# A minibinder for a HigA2-like helix-turn-helix protein

The target is a HigA2-like helix-turn-helix domain-containing protein from Gammaproteobacteria, possibly a single domain of it.

Target sequence: MEDICITLVDNVWAPCSASSEEADLKRKKARLLIRVRERIVEAGRTANEAAGRLSLSDKQLQALMDGRASEFNLERLLGMASELFSL

Starting binder: SLLSDKQAKKYSKIFQKALKKVSERKKEAEKLRKELPSEDLEEPLKSLSSLEKSIKKILKALEKAGKSKSEIDGLIKNLKQEFSKNGGSLRIIN

Folding the sequences together gives this model.
């Protein structure tokens, strides 16, 4: 008697990633970027205020608001999140 | 040769559950694409749509009168490769 067992990894980035580590990194960066963007909007900050507080150039701020997570490394996203959610 | 009705019902339940998981994953990816429009989520969505089609094909084959075992086995073999590409697995357990 034959049975079939099916599993699917719980990470939407898995199909386009060379490894589970790469997929996890993409997911972490995407989640962090979304949270940083949400915090900026929640605080009602202007583009100039956000860029100044996070030490972002105009180009970097545009990348952040456009959702281009690949243009930031994880450390930079963590730093921005830490700044916005300061203790 | 032909699949028994019992085996066909068992496979249908398994693949219906898999289809539900794939559909939920596709909805999650679509939501993320809306939130992150510049991210490259088109490839994951394309892969999930292909996987969805392949599962539906197996489910249709399981509903036919005279459920061809060789047709079902061929469809399962092809689906196994698609699950591997989507970070999953399909194993046959004896």
């Amino acid at each position: 008697m034959e049975d079939i067992c099916i599993t699917l990894v719980d990470n939407v980035w898995a199909p386009c990633s060379a490894s589970s580590e790469e997929a996890d990194l993409k997911r972490k960066k995407a989640r962090l970027l979304i949270r940083v963007r949400e915090r900026i909007v929640e605080a009602g900050r202007t583009a100039n205020e956000a860029a100044g507080r996070l030490s972002l150039s105009d180009k970097q701020l545009q990348a952040l608001m456009d959702g281009r997570a690949s243009e930031f490394n994880l450390e930079r996203l963590l730093g921005m999140a830490s700044e916005l959610f300061s203790l | 040769s032909l699949l028994s009705d019992k085996q066909a019902k068992k496979y249908s339940k398994i693949f219906q559950k898999a289809l539900k998981k794939v559909s939920e994953r596709k909805k999650e990816a679509e939501k993320l694409r809306k939130e992150l429009p510049s991210e490259d989520l088109e490839e994951p969505l394309k892969s999930l749509s292909s996987l969805e089609k392949s599962i539906k094909k197996i489910l249709k084959a399981l509903e036919k009168a005279g459920k061809s075992k060789s047709e079902i086995d061929g469809l399962i073999k092809n689906l196994k490769q698609e699950f591997s590409k989507n970070g999953g697995s399909l194993r046959i357990i004896n």

In the starting complex, the binder's strand pairs with the target's N-terminal strand, while its first helix covers target I4, I6, L8 and V12. The following loop and second helix reach target A30, I34 and the stretch from G67 to S70. All structures and binding effects described here come from computation, not measurement.

Each round changes the binder's parent sequence, the best design so far.

## The strand pairing and the loop

Round 1 changes L to E at position 32, R to V at 91 and N to D at 94. Binder L32 grazes target V12 and I34, R91 pairs with the backbone of target C5, and N94 brushes target E2. If you make these changes, predicted binding falls sharply. No reliable complex emerges. Valine can still pair through its backbone, so a charge beside hydrophobic residues at 32 is one possible cause.

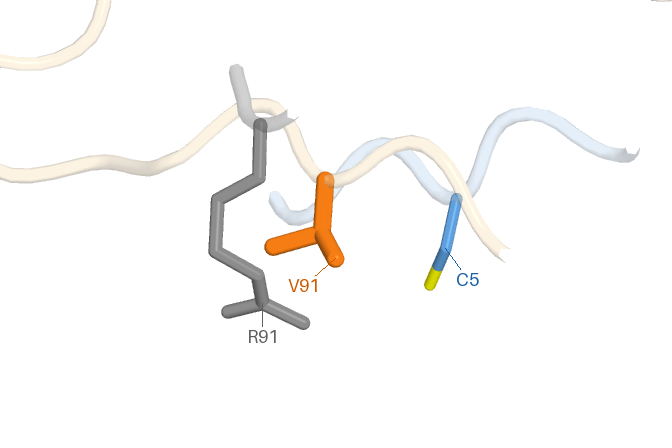
R to V at position 91 beside target C5, with the old side chain gray, the new one orange and target residues blue. The close-ups each come from a single predicted structure, whose polar contacts are dashed; some don't hold up in repeat predictions, and the text doesn't count them.

Round 2 changes L to E at position 36, S to G at 38 and N to H at 94. Binder L36 rests on target A30, I34 and G67, S38 lies against target R68, and N94 skims target E2. The thing to know about this set is that it greatly weakens the predicted interaction. The binder finds no dependable placement, perhaps because a carboxylate is costly on that nonpolar patch.

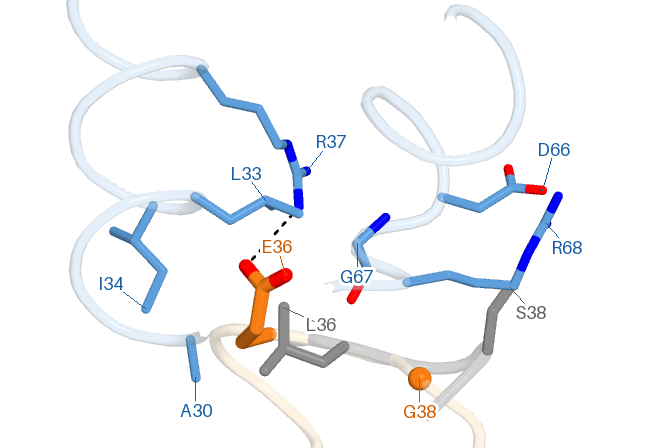
L to E at position 36 and S to G at 38, near target A30, I34, G67 and R68.

Round 3 changes L to D at position 36, on the same patch, and S to F at 89, where serine hydrogen-bonds to target T7. This variant loses much of its predicted affinity. Its placement is again uncertain. An acid at 36 is the shared suspect, although phenylalanine also removes a bonding hydroxyl.

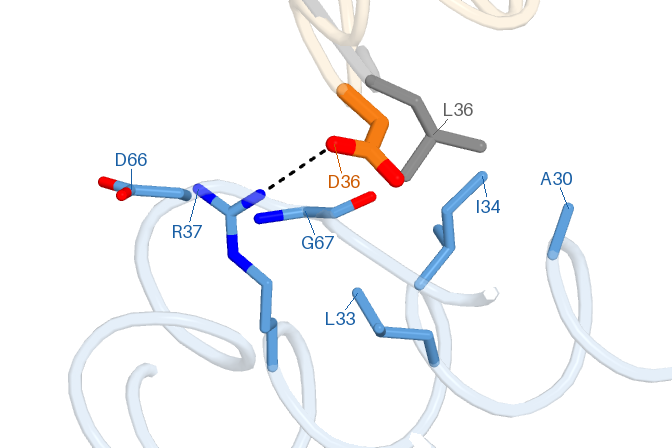
L to D at position 36, near target A30, I34 and G67.

Round 4 changes V to Q at position 22, E to G at 28 and R to V at 91. The old residues respectively graze target L8, touch target V12 near the like charge of D10, and pair with target C5. With these changes, predicted binding goes down. No trustworthy pose explains why, though glycine may destabilize the first helix.

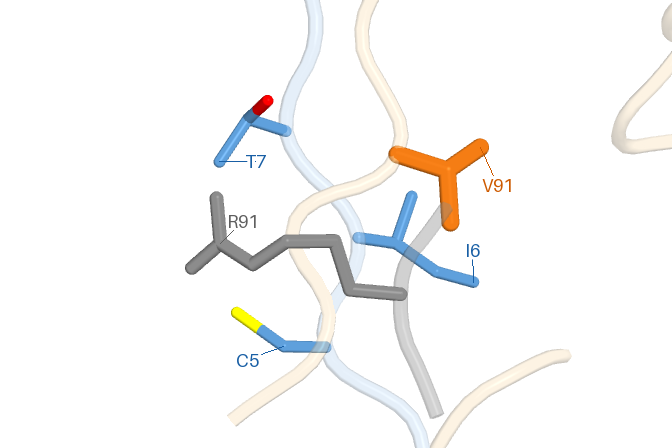
R to V at position 91 near target C5, I6 and T7, with the variant laid onto the parent's pose.

Round 5 changes P to S at position 37, which brushes target D66, and I to V at 92, which touches target E2. The pair greatly strengthens the predicted interaction and becomes the parent sequence. Binder S37 forms backbone hydrogen bonds with target D66 and G67 and lies against R68. Binder D40 now bonds to the backbone of target A69 and S70, while V92 keeps the old contact. Serine probably helps by supplying the backbone NH that proline lacks.

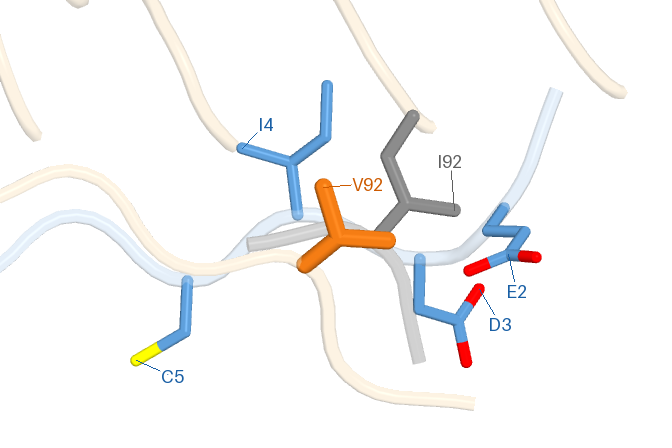
I to V at position 92 beside target E2, D3, I4 and C5.

## The helices and the target's N-terminal segment

Round 6 changes R to V at position 25, L to I at 32 and V to Y at 92. Binder R25 forms a salt bridge with target D10 and bonds to the backbone of target V9; L32 touches target V12, and V92 target E2. The variant suffers a large loss of predicted affinity. Valine makes neither polar bond, a likely cost that a new bridge from binder K21 to target D10 apparently cannot offset. Positions 32 and 92 move to target W13 and I4, respectively.

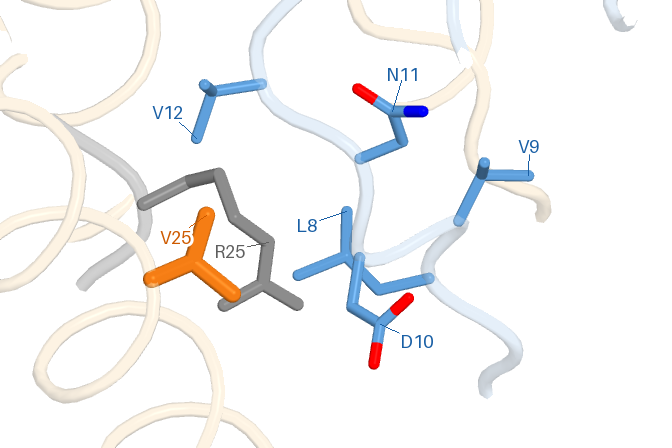
R to V at position 25 beside target L8 through V12.

Round 7 changes K to F at position 10, a salt-bridge partner of target D3, and G to F at 88, which skims target T7. If you make both changes, predicted binding stays about level, and the parent is kept. The bridge disappears, and binder F88 takes over target I6 from binder F83, suggesting an exchange of contacts with no net benefit.

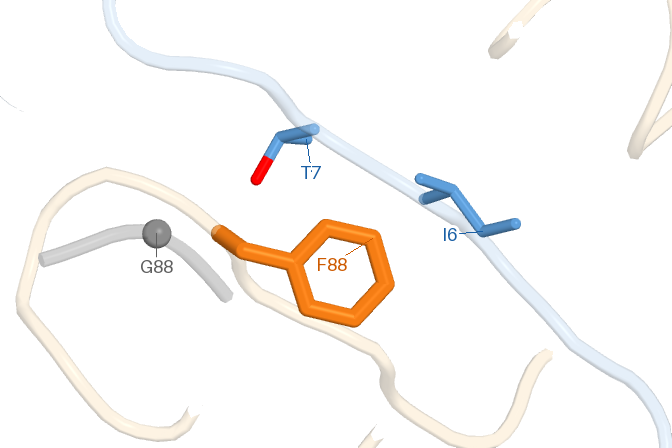
G to F at position 88 beside target I6 and T7.

Round 8 changes L to M at position 51, against target P15, and K to E at 69, against target M1. The pair leaves the predicted interaction essentially alone and is not adopted. Methionine preserves the nonpolar contact. Binder E69 and Y11 bond to the backbone of target M1, but bonds to a potentially mobile chain end may be worth little.

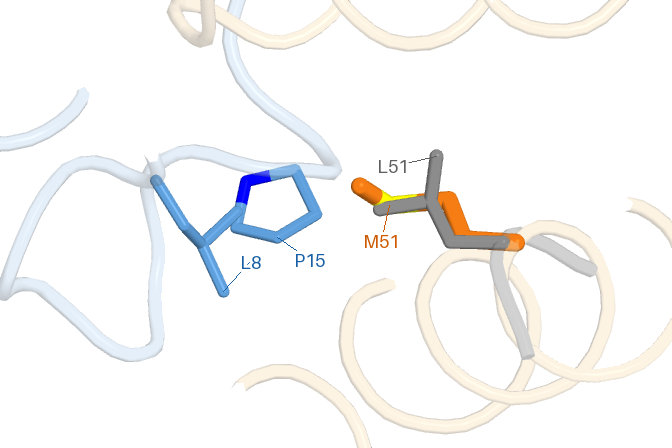
L to M at position 51 near target L8 and P15.

Round 9 changes A to G at position 29, L to A at 90 and I to T at 93. Binder A29 touches target V12, L90 covers target I4 and I6, and I93 pairs with target D3 and touches C5. The variant roughly keeps its predicted affinity, so the parent stays. The pose shifts: positions 90 and 93 disengage, while binder V22 and R25 reach target V9, possibly compensating.

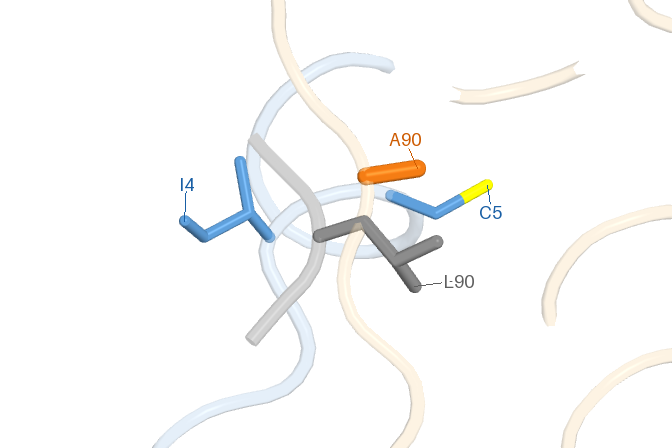
L to A at position 90 near target I4 and C5, with the parent laid onto the new pose.

Round 10 changes D to S at position 40 and F to I at 83. Binder D40 touches target R68 and hydrogen-bonds to A69 and S70, and F83 rests on target I6. Make these changes and predicted binding declines. Binder S40 merely grazes target W13, and I83 moves to target L8. The shorter, neutral serine probably cannot replace the carboxylate's bonds.

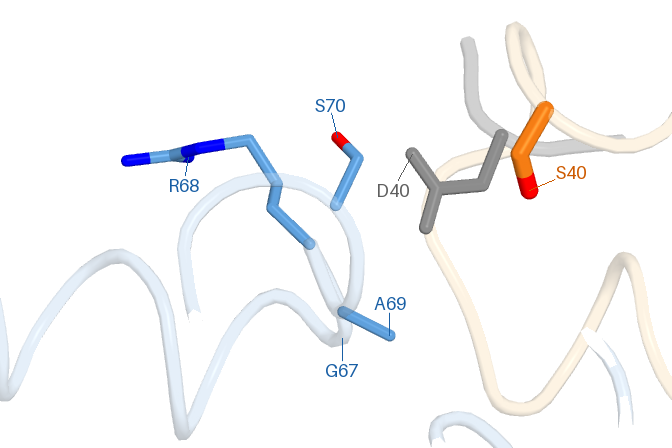
D to S at position 40 beside target G67, R68, A69 and S70.

Round 11 changes V to L at position 22, R to W at 25 and V to N at 92, whose old residues respectively graze target L8, bridge to D10 and touch E2. Together they weaken the predicted interaction. Binder L22 settles on target L8, and N92 only skims target I4 and C5. Tryptophan spreads across target L8 to N11 and P15 and keeps the V9 bond, yet extra surface seemingly does not replace the salt bridge.

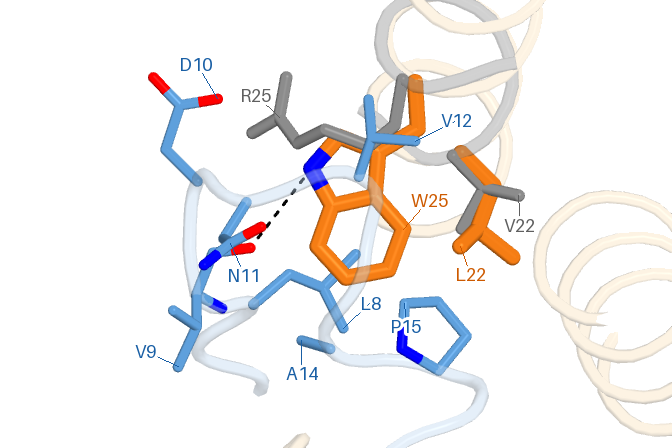
R to W at position 25 and V to L at 22, near target L8, V9, D10 and P15.

## The loop and its flanking helices

Round 12 changes V to A at position 22, S to D at 37 and S to I at 47. Binder V22 grazes target L8, S37 pairs with target D66 and G67, and S47 touches target P15 and C16, bonding to the P15 backbone. This variant loses predicted affinity. Binder D37 drops its backbone bonds, perhaps repelled by target D66, and I47 retains only nonpolar contact with target P15.

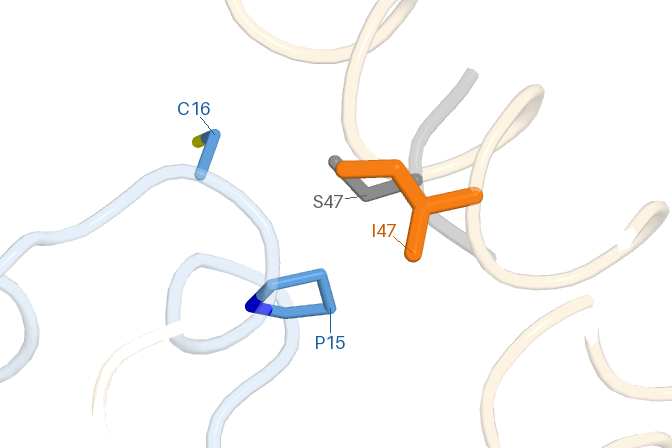
S to I at position 47 beside target P15 and C16.

Round 13 changes L to S at position 3, which touches target M1, and L to Q at 32, which touches target V12. If you make these changes, predicted binding goes down. Binder S3 disengages, and Q32 hydrogen-bonds to target W13. Binder S37 and D40 lose bonds to target D66 and S70, suggesting that leucine at 32 helps position the loop.

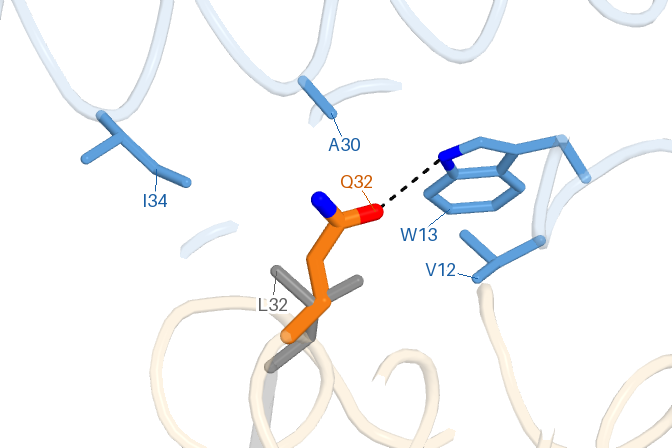
L to Q at position 32 near target V12, W13, A30 and I34.

Round 14 changes K to Q at position 21, L to M at 41 and V to I at 92. Binder K21 skims target I6 and L8, L41 skims target W13, and V92 touches target E2. This set strengthens the predicted interaction and becomes the parent sequence. Binder Q21 lies against target L8 and hydrogen-bonds to its backbone, a plausible source of the gain, since M41 and the restored I92 make only slight contact.

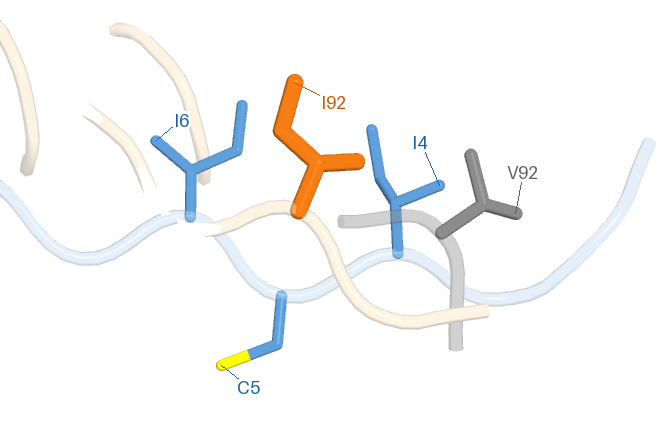
V to I at position 92 near target I4, C5 and I6, with the parent laid onto the new pose.

Round 15 changes S to V at position 37, paired with target D66 and G67, and L to A at 48, against target P15. The variant's predicted affinity drops. Binder V37 keeps only the G67 bond, A48 disengages, and binder R25 loses its bridge to target D10. Branching may constrain the loop, while alanine seems too short to reach P15.

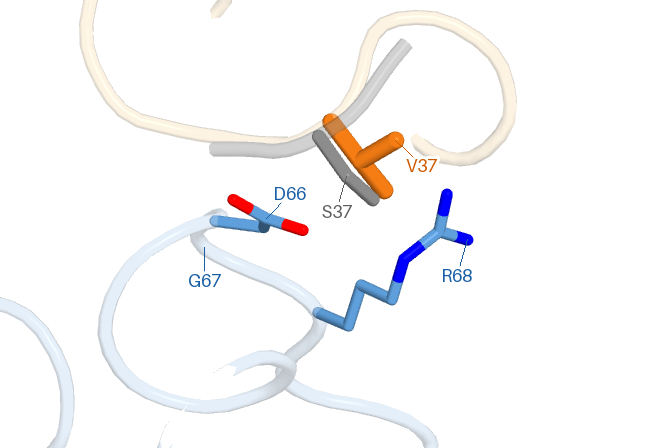
S to V at position 37 beside target D66, G67 and R68.

## The faces over the target's strand and loop

Round 16 changes R to L at position 25, E to S at 28 and L to D at 36. Binder R25 bonds to target V9 and D10, E28 sits near the same acid, and L36 contacts target W13, A30, I34 and G67. With these changes, predicted binding falls steeply. Binder L25 makes no polar bonds, and D36 keeps only I34 of that patch, adding a backbone bond to target R37. These losses probably outweigh any relief of repulsion at 28.

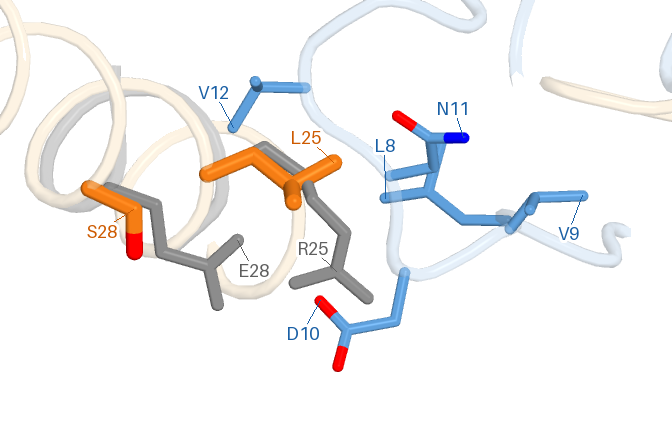
R to L at position 25 and E to S at 28, beside target L8 through V12.

Round 17 changes A to D at position 18, L to T at 32 and S to V at 47. Binder A18 grazes target I6, L32 covers target V12 and W13, and S47 touches target P15 and C16. The combination greatly weakens the predicted interaction. Binder D18 presses a charge against target C5 and I6, probably at a desolvation cost. Binder T32 only skims target W13, V47 loses target C16, and the bridge to target D10 breaks.

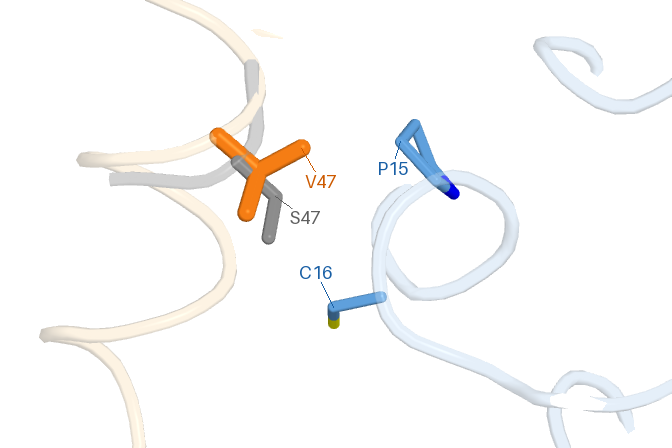
S to V at position 47 beside target P15 and C16.

Round 18 changes L to K at position 3, I to T at 14 and F to M at 83. In this parent, binder I14 touches target I6, and the other two make no lasting contact. The variant gains predicted affinity and becomes the parent sequence. Binder K3 stays clear, T14 touches target I4 and I6, and M83 reaches I6. Binder N86 and G87 bond to the backbones of target S19 and V9, respectively. Smaller or more flexible side chains may allow a closer fit, though no single change can be credited.

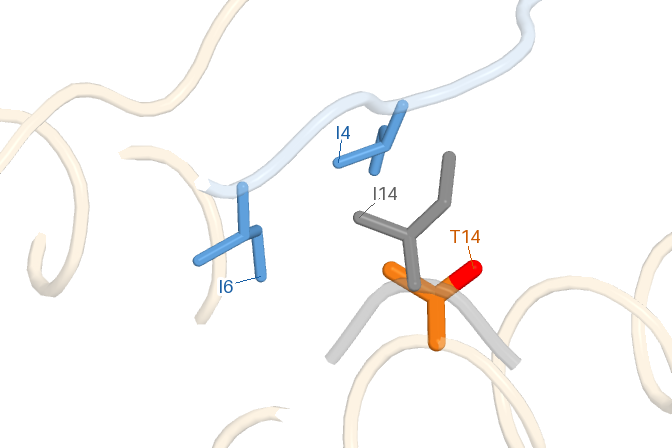
I to T at position 14 beside target I4 and I6.

## What the target wants from a binder

The best design comes from round 18, carries forward changes from rounds 5 and 14, and is predicted to bind far better than the starting binder.

Final binder: SLKSDKQAKKYSKTFQKALKQVSERKKEAEKLRKELSSEDMEEPLKSLSSLEKSIKKILKALEKAGKSKSEIDGLIKNLKQEMSKNGGSLRIIN

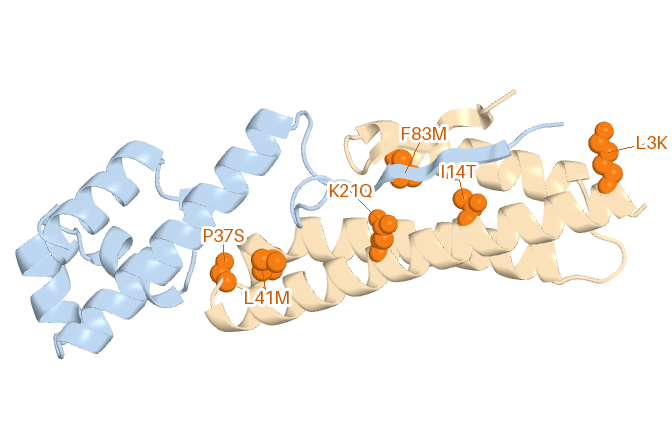
The final complex, with the target pale blue, the binder pale orange and side chains that differ from the start as orange spheres.

Because changes came in groups, individual preferences remain inferences. The predictions favor uncharged cover over target I4, I6 and L8, supplied by binder Y11, T14, F15, A18, Q21 and M83. The binder's strand pairs alongside, though it tolerates some trimming. They also favor arginine at 25 for target V9 and D10, and leucines at 32 and 36 for target V12, W13, A30 and I34.

At target D66 to S70, the favored partners are serine at 37, with its backbone free to bond, and aspartate at 40. Target P15 and C16 appear to suit serine at 47 and leucine at 48.

The predictions disfavor acids at 18, 32, 36 and 37, hydrophobic replacements for binder R25, proline at 37, and branched side chains at 37 or 47.